# A nanobody against an MmcQ/YjbR family DNA-binding protein

Target, an MmcQ/YjbR family DNA-binding protein: MPLNSDDARRIALALPGAFEKLAWGLPTFRVEGGKVFASLDDSDTVLGVKCPQEDRAELIAAEPEKFFLREGHDDRYPWLRVRLGALDDEQELAAILADSWRQAAPKRLVAEHPETGSM

Starting nanobody, numbered sequentially along the chain: QVQLAESGGGLVQPGGSLRLSCSASGGSSYFLSMGWYRQAPGKQRELVASITTTSSGRTNYADSVKGRFTISRDNVEKRVYLEMNNLKPEDTAVYYCNAKKLSASYWGQGTQVTVSS

Co-folded model of the target and the binder:
Amino acid sequence: MPLNSDDARRIALALPGAFEKLAWGLPTFRVEGGKVFASLDDSDTVLGVKCPQEDRAELIAAEPEKFFLREGHDDRYPWLRVRLGALDDEQELAAILADSWRQAAPKRLVAEHPETGSM
Amino acid sequence: QVQLAESGGGLVQPGGSLRLSCSASGGSSYFLSMGWYRQAPGKQRELVASITTTSSGRTNYADSVKGRFTISRDNVEKRVYLEMNNLKPEDTAVYYCNAKKLSASYWGQGTQVTVSS
Repeated sequence: MPLNSDDARRIALALPGAFEKLAWGLPTFRVEGGKVFASLDDSDTVLGVKCPQEDRAELIAAEPEKFFLREGHDDRYPWLRVRLGALDDEQELAAILADSWRQAAPKRLVAEHPETGSM
Repeated sequence: QVQLAESGGGLVQPGGSLRLSCSASGGSSYFLSMGWYRQAPGKQRELVASITTTSSGRTNYADSVKGRFTISRDNVEKRVYLEMNNLKPEDTAVYYCNAKKLSASYWGQGTQVTVSS
């Protein structure tokens, strides 16, 4: 079965210190003491995650069916859009969310969970 | 501390074959993909082949190597291989193993492949 927003929500909220908060009526996933590490769009099919600008171009070039940018919005920010239905398996989704969490979480929390986001 | 180690490079005549190997060690080591890039003198590094480490195992190849090179993996030993057949002088380059996570990319030290008479 293709992955969906319920899978993303479940995996995101299992990460240390994670909680959900609506922003402009849309789900965002945040870490206590840190920043936003994920979001779901209004179609409920696209996940947004933190990804450095220098790393995302190769991901998009390699797998454009999975990864893309919203032109005009994401160009200046370290963000990447992920089509949930195009992901291969739950382990891939978990790795993406954990990596984004590691970028957003306070350094102390990251140090307490060396397996999370360490891929 | 992810570390990548390449092996299998060398000198070969045109039309010959080589098999490159790369192993990953350190860290929890779940990667989104692994692959091979190459860089010839005076040129930019270019993708040769990649394979996703997910259940699909999807492969991508540069047009210049399609039909001649094959990438494969062994997820148990966290290895990736590049079988290079019908080698041409144009394939001469340093070949680098690469592994990607969402926020990081890791590179080996490179292994020289030289295709010459």

Every structure and effect on binding here is a computer prediction, not a measurement.

## CDR2 and its partners on the target

Which way does S56D shift affinity for the target? Downward: predicted affinity drops sharply, and the starting design remains the baseline. In CDR2, S56 rests against the target's D88 and hydrogen-bonds to it. With aspartate there, the binder cannot be placed reliably, probably because one carboxylate repels the other.

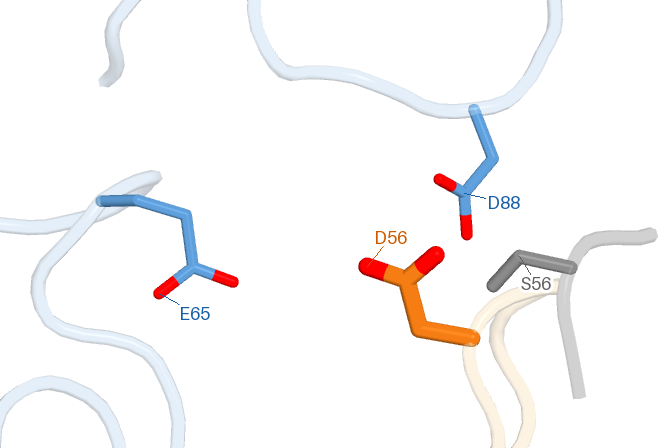
S56D near the target's E65 and D88, with the old side chain gray, the new one orange and target residues blue. Here and below, any dashes link polar atoms that lie close in one sampled model; some don't hold up in repeat predictions, and the text doesn't count them.

Is S56P/K101D a neutral change? No, it is predicted to be very detrimental, and no dependable complex emerges. Proline removes the hydroxyl that S56 offers the target's D88. In CDR3, K101 lies against the target's M119 and bonds to its backbone, and aspartate reverses its charge near the target's D99. Either mutation could be responsible.

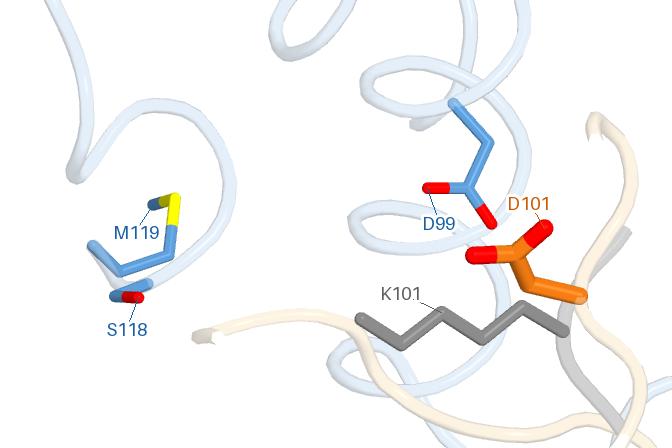
K101D with the target's D99, S118 and M119.

## Across the three binding loops

If we introduce S55P/L102Y, should the binder improve? No, expect a steep decline, with no trustworthy binding geometry. S55 in CDR2 hydrogen-bonds to the target's D89 through side chain and backbone, and proline has neither a hydroxyl nor a backbone NH. L102 in CDR3 nestles among the target's V49, C51, I96, D99 and S100, where tyrosine may be too bulky. The two effects cannot be separated.

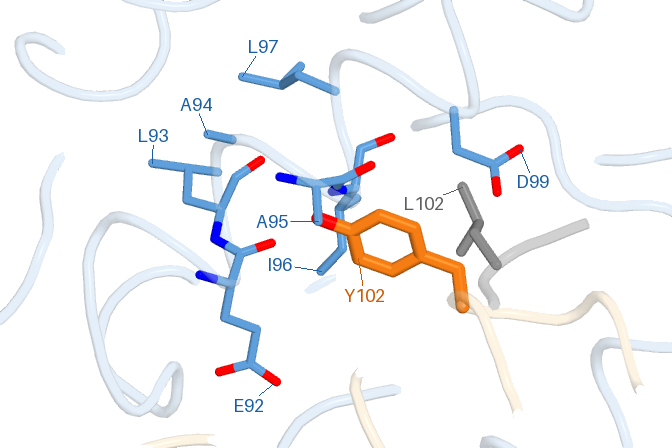
L102Y laid onto the earlier design's pose, with target residues including A95, I96 and D99.

In which direction does binding move for the F31Y/A104D variant? Downward: predicted binding deteriorates. F31 in CDR1 has no lasting contact, and tyrosine only grazes the target's M119. Position 104 in CDR3 skims the target's D55 before and after, so aspartate may bring repulsion. The binder's R58 also loses its salt bridge to the target's D88. Neither mutation can be singled out.

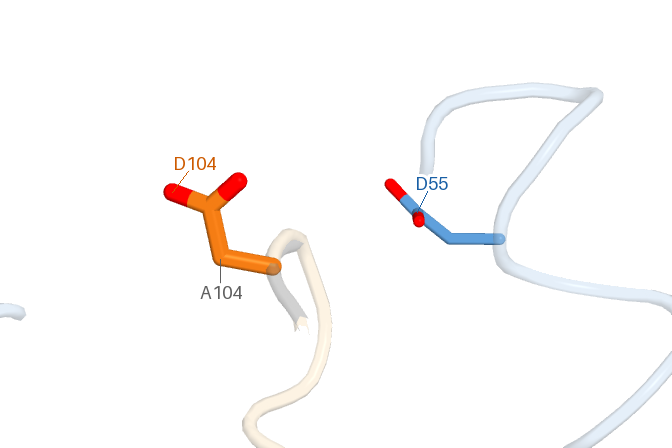
A104D beside the target's D55.

What happens to affinity when L102F is introduced alone? Predicted affinity falls a long way, and the binder's placement becomes uncertain. The pocket lined by the target's V49, C51 and I96 is hydrophobic, which should suit either residue. The likely difference is shape, with a branched leucine fitting more easily than a larger, flat ring.

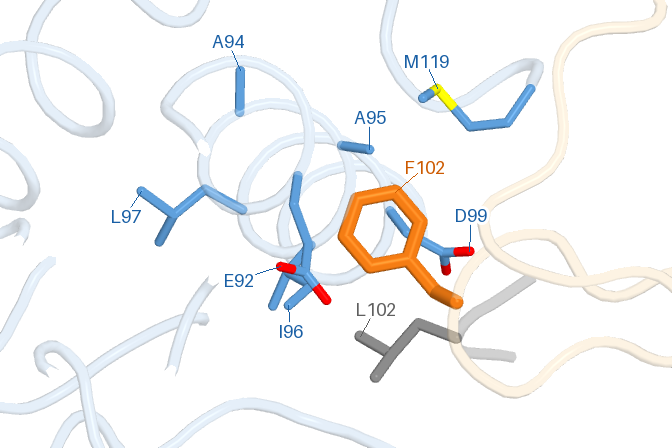
L102F laid onto the earlier design's pose, with target residues including A95, I96 and D99.

How does S28P/T52A alter recognition of the target? Predicted recognition improves, and this variant becomes the baseline. In CDR1, proline gives up the hydrogen bonds from S28 to the backbone of the target's S118 and M119. Position 52 in CDR2 stays at the fringe of the target's E63 and D88. The binder's S55 and K101 gain bonds to the backbone of the target's D88 and G117, respectively. The loops may settle more favorably, but neither mutation can take sole credit.

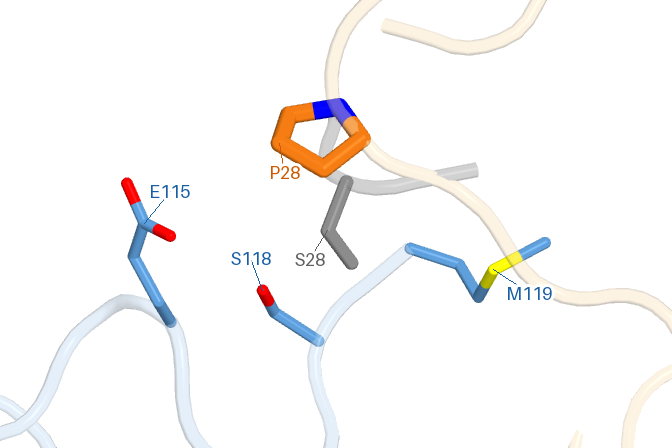
S28P with the target's E115, S118 and M119.

## CDR1 and CDR2 along the target's helices and loops

Which way does S33L shift affinity? Upward: affinity likely rises, and S33L joins the baseline. S33 in CDR1 makes no persistent contact, whereas leucine reaches L59 and A62 on a target helix. Covering this nonpolar patch plausibly explains the gain. The binder's K101 also bonds to the backbone of the target's M119.

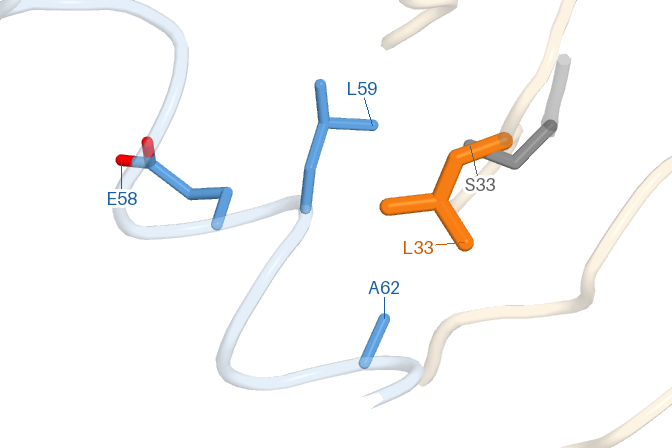
S33L with the target's E58, L59 and A62.

Is R58Y neutral for binding? No, it is predicted to be detrimental. In this baseline, R58 of CDR2 only brushes the target's A62, E63 and P64. Tyrosine settles against that alanine, and the binder's Y37 gains a hydrogen bond to the target's E58, but S56 loses its bond to the target's D88. The contacts give no clear explanation, though losing a positive charge near an acidic surface may matter.

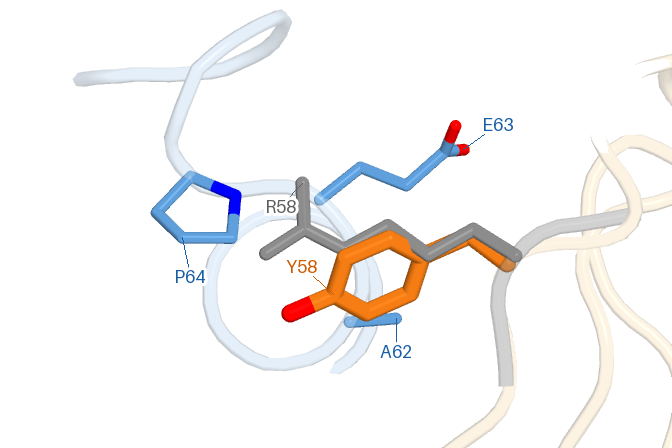
R58Y with the target's A62, E63 and P64.

Should we expect P28F/T54K to improve the binder? No, expect no meaningful change, so the baseline stays. Position 28 in CDR1 hardly reaches the target's M119 with either side chain. T54 in CDR2 contacts the target's D88 and E92 and hydrogen-bonds to the former; lysine only leans on that aspartate, without a salt bridge. Gains and losses elsewhere may cancel out.

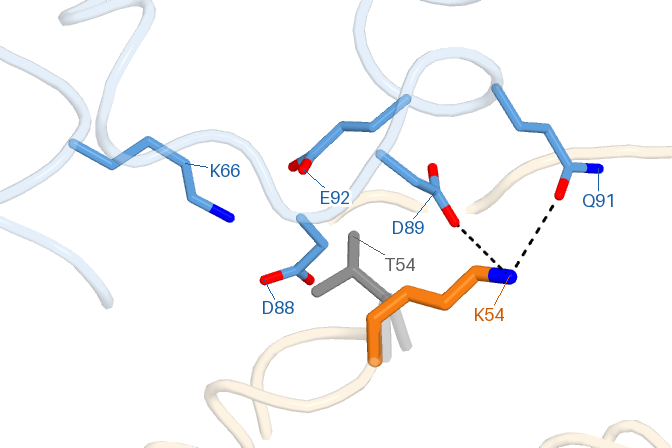
T54K with target residues including D88, D89 and E92.

Which direction does binding take with L33T/S55M? Downward: binding is predicted to weaken. The binder's L33 covers the target's L59 and A62, while the shorter, more polar threonine meets the target's E63 instead. Position 55 in CDR2 stays marginal near the target's D89. Losing the nonpolar contact is a plausible cause, although methionine may contribute.

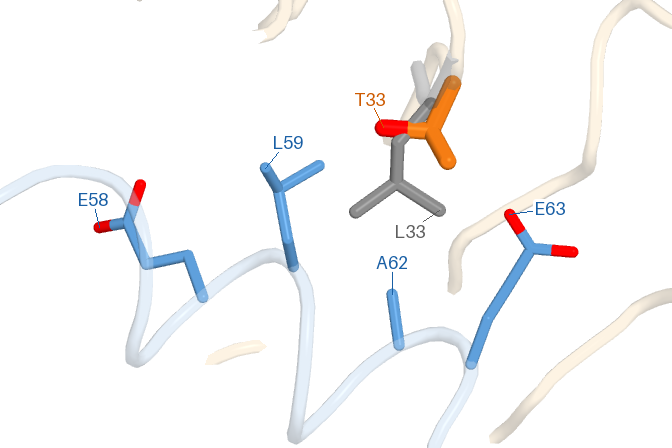
L33T with the target's E58, L59, A62 and E63.

What happens to affinity with Y30S/L32P? Modelled affinity falls. In CDR1, Y30 lies across the target's helical Q91, E92 and A95, and L32 meets the target's L59 and I96. Serine loses steady contact, and proline only skims the target's L59 and E63. Both remove nonpolar surface, so they may share the cost.

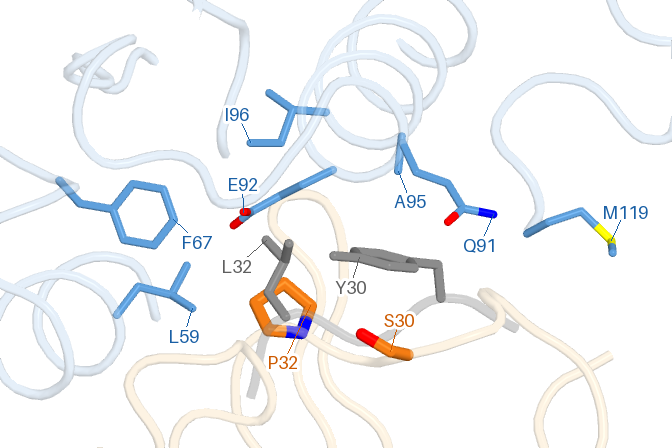
Y30S/L32P with target residues including L59, Q91, E92, A95 and I96.

## CDR3 and the loops beside it

How does L102N/S103Y alter recognition? Predicted recognition worsens greatly, leaving no credible complex. Asparagine puts a polar amide where the binder's L102 fills a hydrophobic pocket. Next door, S103 fits against the target's P52 and Q103 and hydrogen-bonds to the target's D99, an arrangement that a bulky tyrosine is unlikely to preserve. Either mutation might be enough.

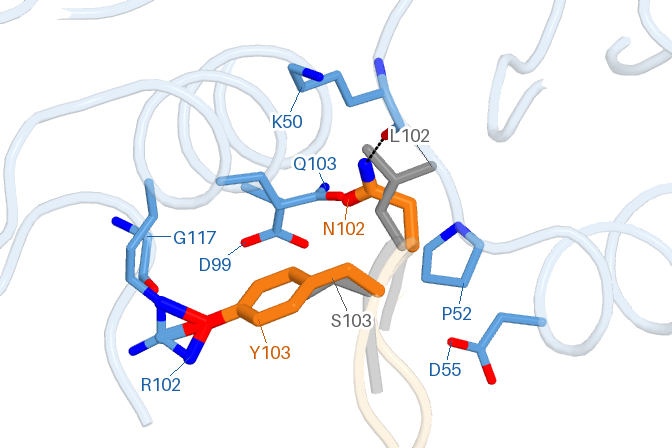
L102N/S103Y with target residues including P52, D99 and Q103.

Which way does S29N/S56R shift affinity? Neither way: affinity is likely unchanged, and the baseline stands. Serine and asparagine at CDR1 position 29 both touch the target's M119. Arginine at 56 still rests on the target's D88 but loses serine's hydrogen bond. Set beside S56D, this suggests that the position tolerates positive charge far better than negative.

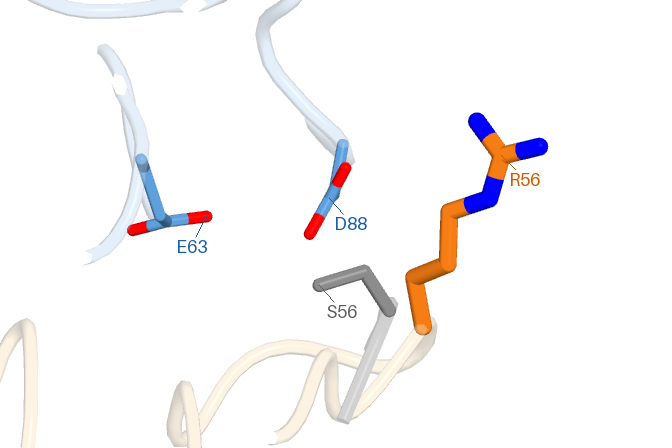
S56R with the target's E63 and D88.

Is L102F neutral now that the baseline carries S28P/T52A/S33L? No, it is again predicted to be detrimental, though less severely. This time the ring enters the pocket, keeping the target's V49, C51 and I96 and reaching its L59, F67, L80 and V82. The backbone bond to the target's D99 survives, but the binder's S103 leaves the target's P52, and N60 loses its bond to the backbone of the target's A62. The larger ring seems to fit at its neighbors' expense.

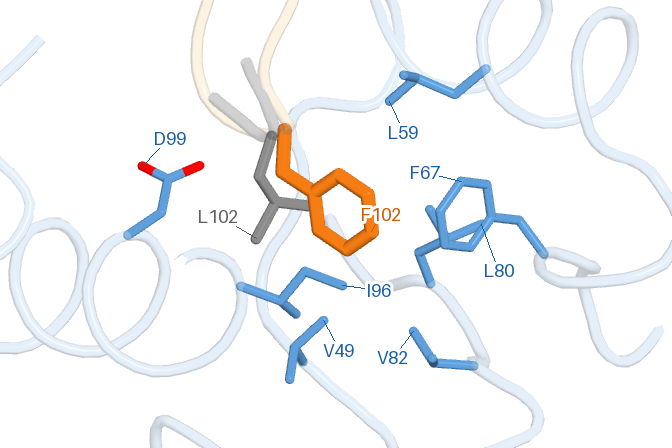
L102F with target residues including V49, L59, F67, L80 and I96.

If we introduce K101L, should the binder improve? Yes, improvement is expected, and K101L enters the baseline. This CDR3 lysine bonds to the backbone of S118 and M119 at the target's chain end, whereas leucine lies against the target's helical D99. The binder's L32 gains the target's F67 and E92, and L33 gains the target's E58, while T54 leaves the target's D88 and E92. Snugger seating on the helices may outweigh bonds to a probably mobile tail.

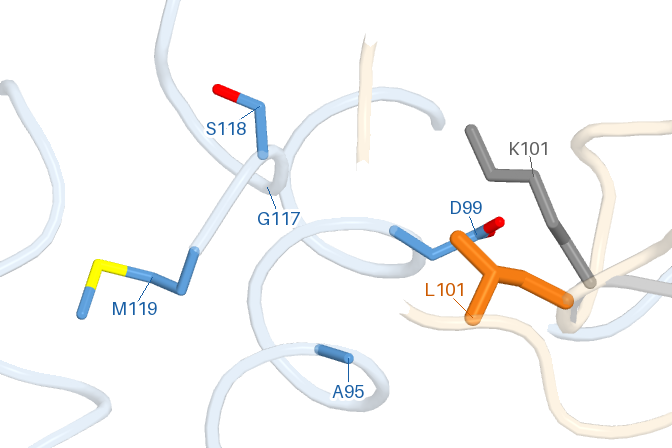
K101L with the target's A95, D99, G117, S118 and M119.

In which direction does A104L move binding? In neither: predicted binding stays level, and alanine is kept. CDR3 position 104 now hydrogen-bonds to the target's D99 through its backbone, which leucine can do equally well. The larger side chain also touches that aspartate, with no apparent benefit.

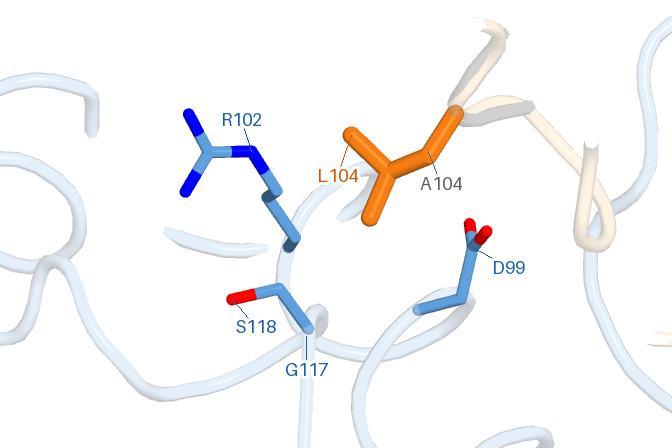
A104L with the target's D99, R102, G117 and S118.

## CDR1 from its edge to its center

What happens to affinity when P28T is introduced? Predicted affinity holds steady, so proline stays. P28 only grazes the target's G117 and S118, and threonine has no regular partner. The binder's V2 and S29 pick up contacts with the target's M119 to little effect. Position 28 appears peripheral and permissive.

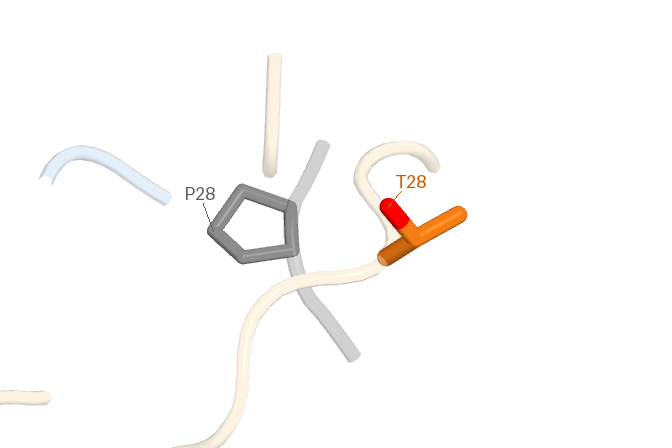
P28T, with the old binder laid onto the new pose and no target residue close enough to be drawn.

How does Y30F/L33Y alter recognition? Predicted recognition becomes much worse. Phenylalanine at 30 keeps the target's Q91 and E92 but loses its A95. At 33, leucine rests on the target's E58, while tyrosine spreads over the target's L59, A62 and E63 and hydrogen-bonds to that last residue. Meanwhile the binder's L32 loses the target's L59 and F67. The new ring may crowd out its neighbor, although Y30F could also contribute.

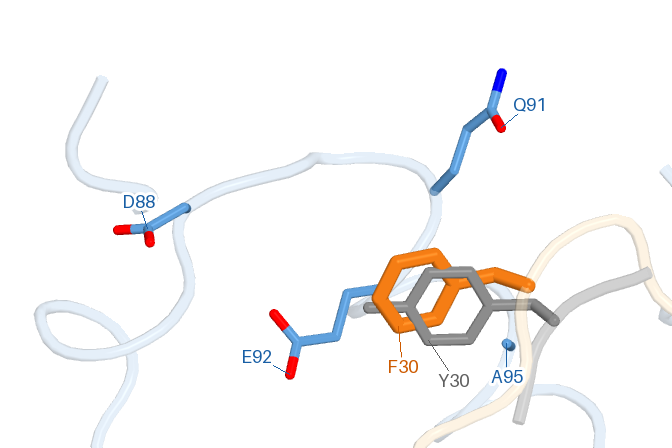
Y30F with the target's D88, Q91, E92 and A95.

Which way does L32S shift affinity? Downward: affinity likely drops, and leucine is retained. The binder's L32 sits among the target's L59, F67, E92 and I96, while serine makes only glancing contacts. A small polar side chain probably leaves this largely hydrophobic site underfilled, which also fits the result for Y30S/L32P.

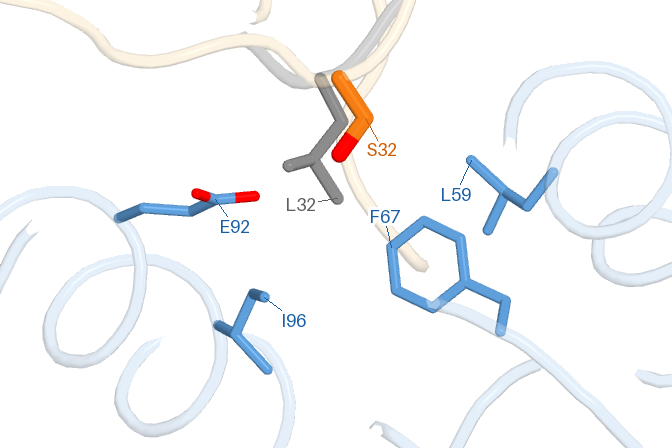
L32S with the target's L59, F67, E92 and I96.

## What this target wants from a binder

The best design carries S28P/T52A/S33L/K101L. It is predicted to bind far better than the start, and its interface is modelled with confidence.

Its sequence: QVQLAESGGGLVQPGGSLRLSCSASGGPSYFLLMGWYRQAPGKQRELVASIATTSSGRTNYADSVKGRFTISRDNVEKRVYLEMNNLKPEDTAVYYCNAKLLSASYWGQGTQVTVSS

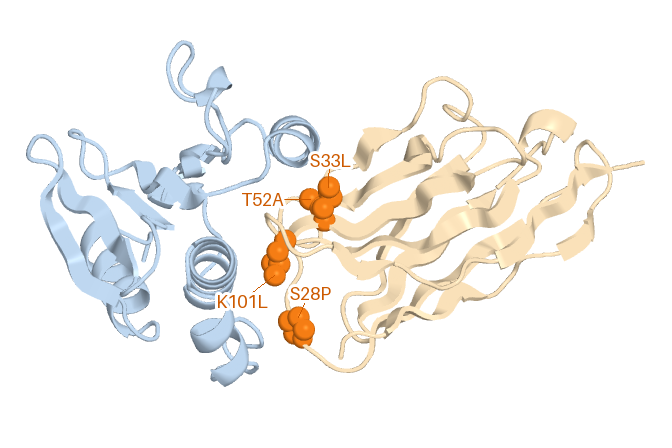
The whole final complex, with the target pale blue, the binder pale orange and side chains that differ from the start as orange spheres.

The predictions favor a core of leucines. The binder's L102 fills the pocket at the target's V49, C51 and I96, and L32 covers the target's L59, F67 and I96. L33 and L101 each improve predicted binding and end up against the target's E58 and D99, respectively. The binder's Y30 adds a broad contact along the target's Q91, E92 and A95.

Around that core, the models favor hydrogen-bond donors and positive charges facing the target's acids. The side chain of the binder's S103 and the backbone of residues 102 to 104 bond to the target's D99. The binder's Y37 and K100 engage the target's E58. In CDR2, T54 and S56 bond to the target's E63, S55 to its D88, and R58 to its E65. Binder positions 28 and 104 leave some freedom, and contacts with the target's tail appear dispensable.

The predictions argue against aspartate at binder position 56, serine at 32, tyrosine at 58 and phenylalanine at 102. With less certainty, because they appear only in pairs, they also discourage tyrosine or asparagine at 102, tyrosine or threonine at 33, tyrosine at 103, and aspartate at 101 or 104. Above all, they favor side chains that fit without displacing their neighbors.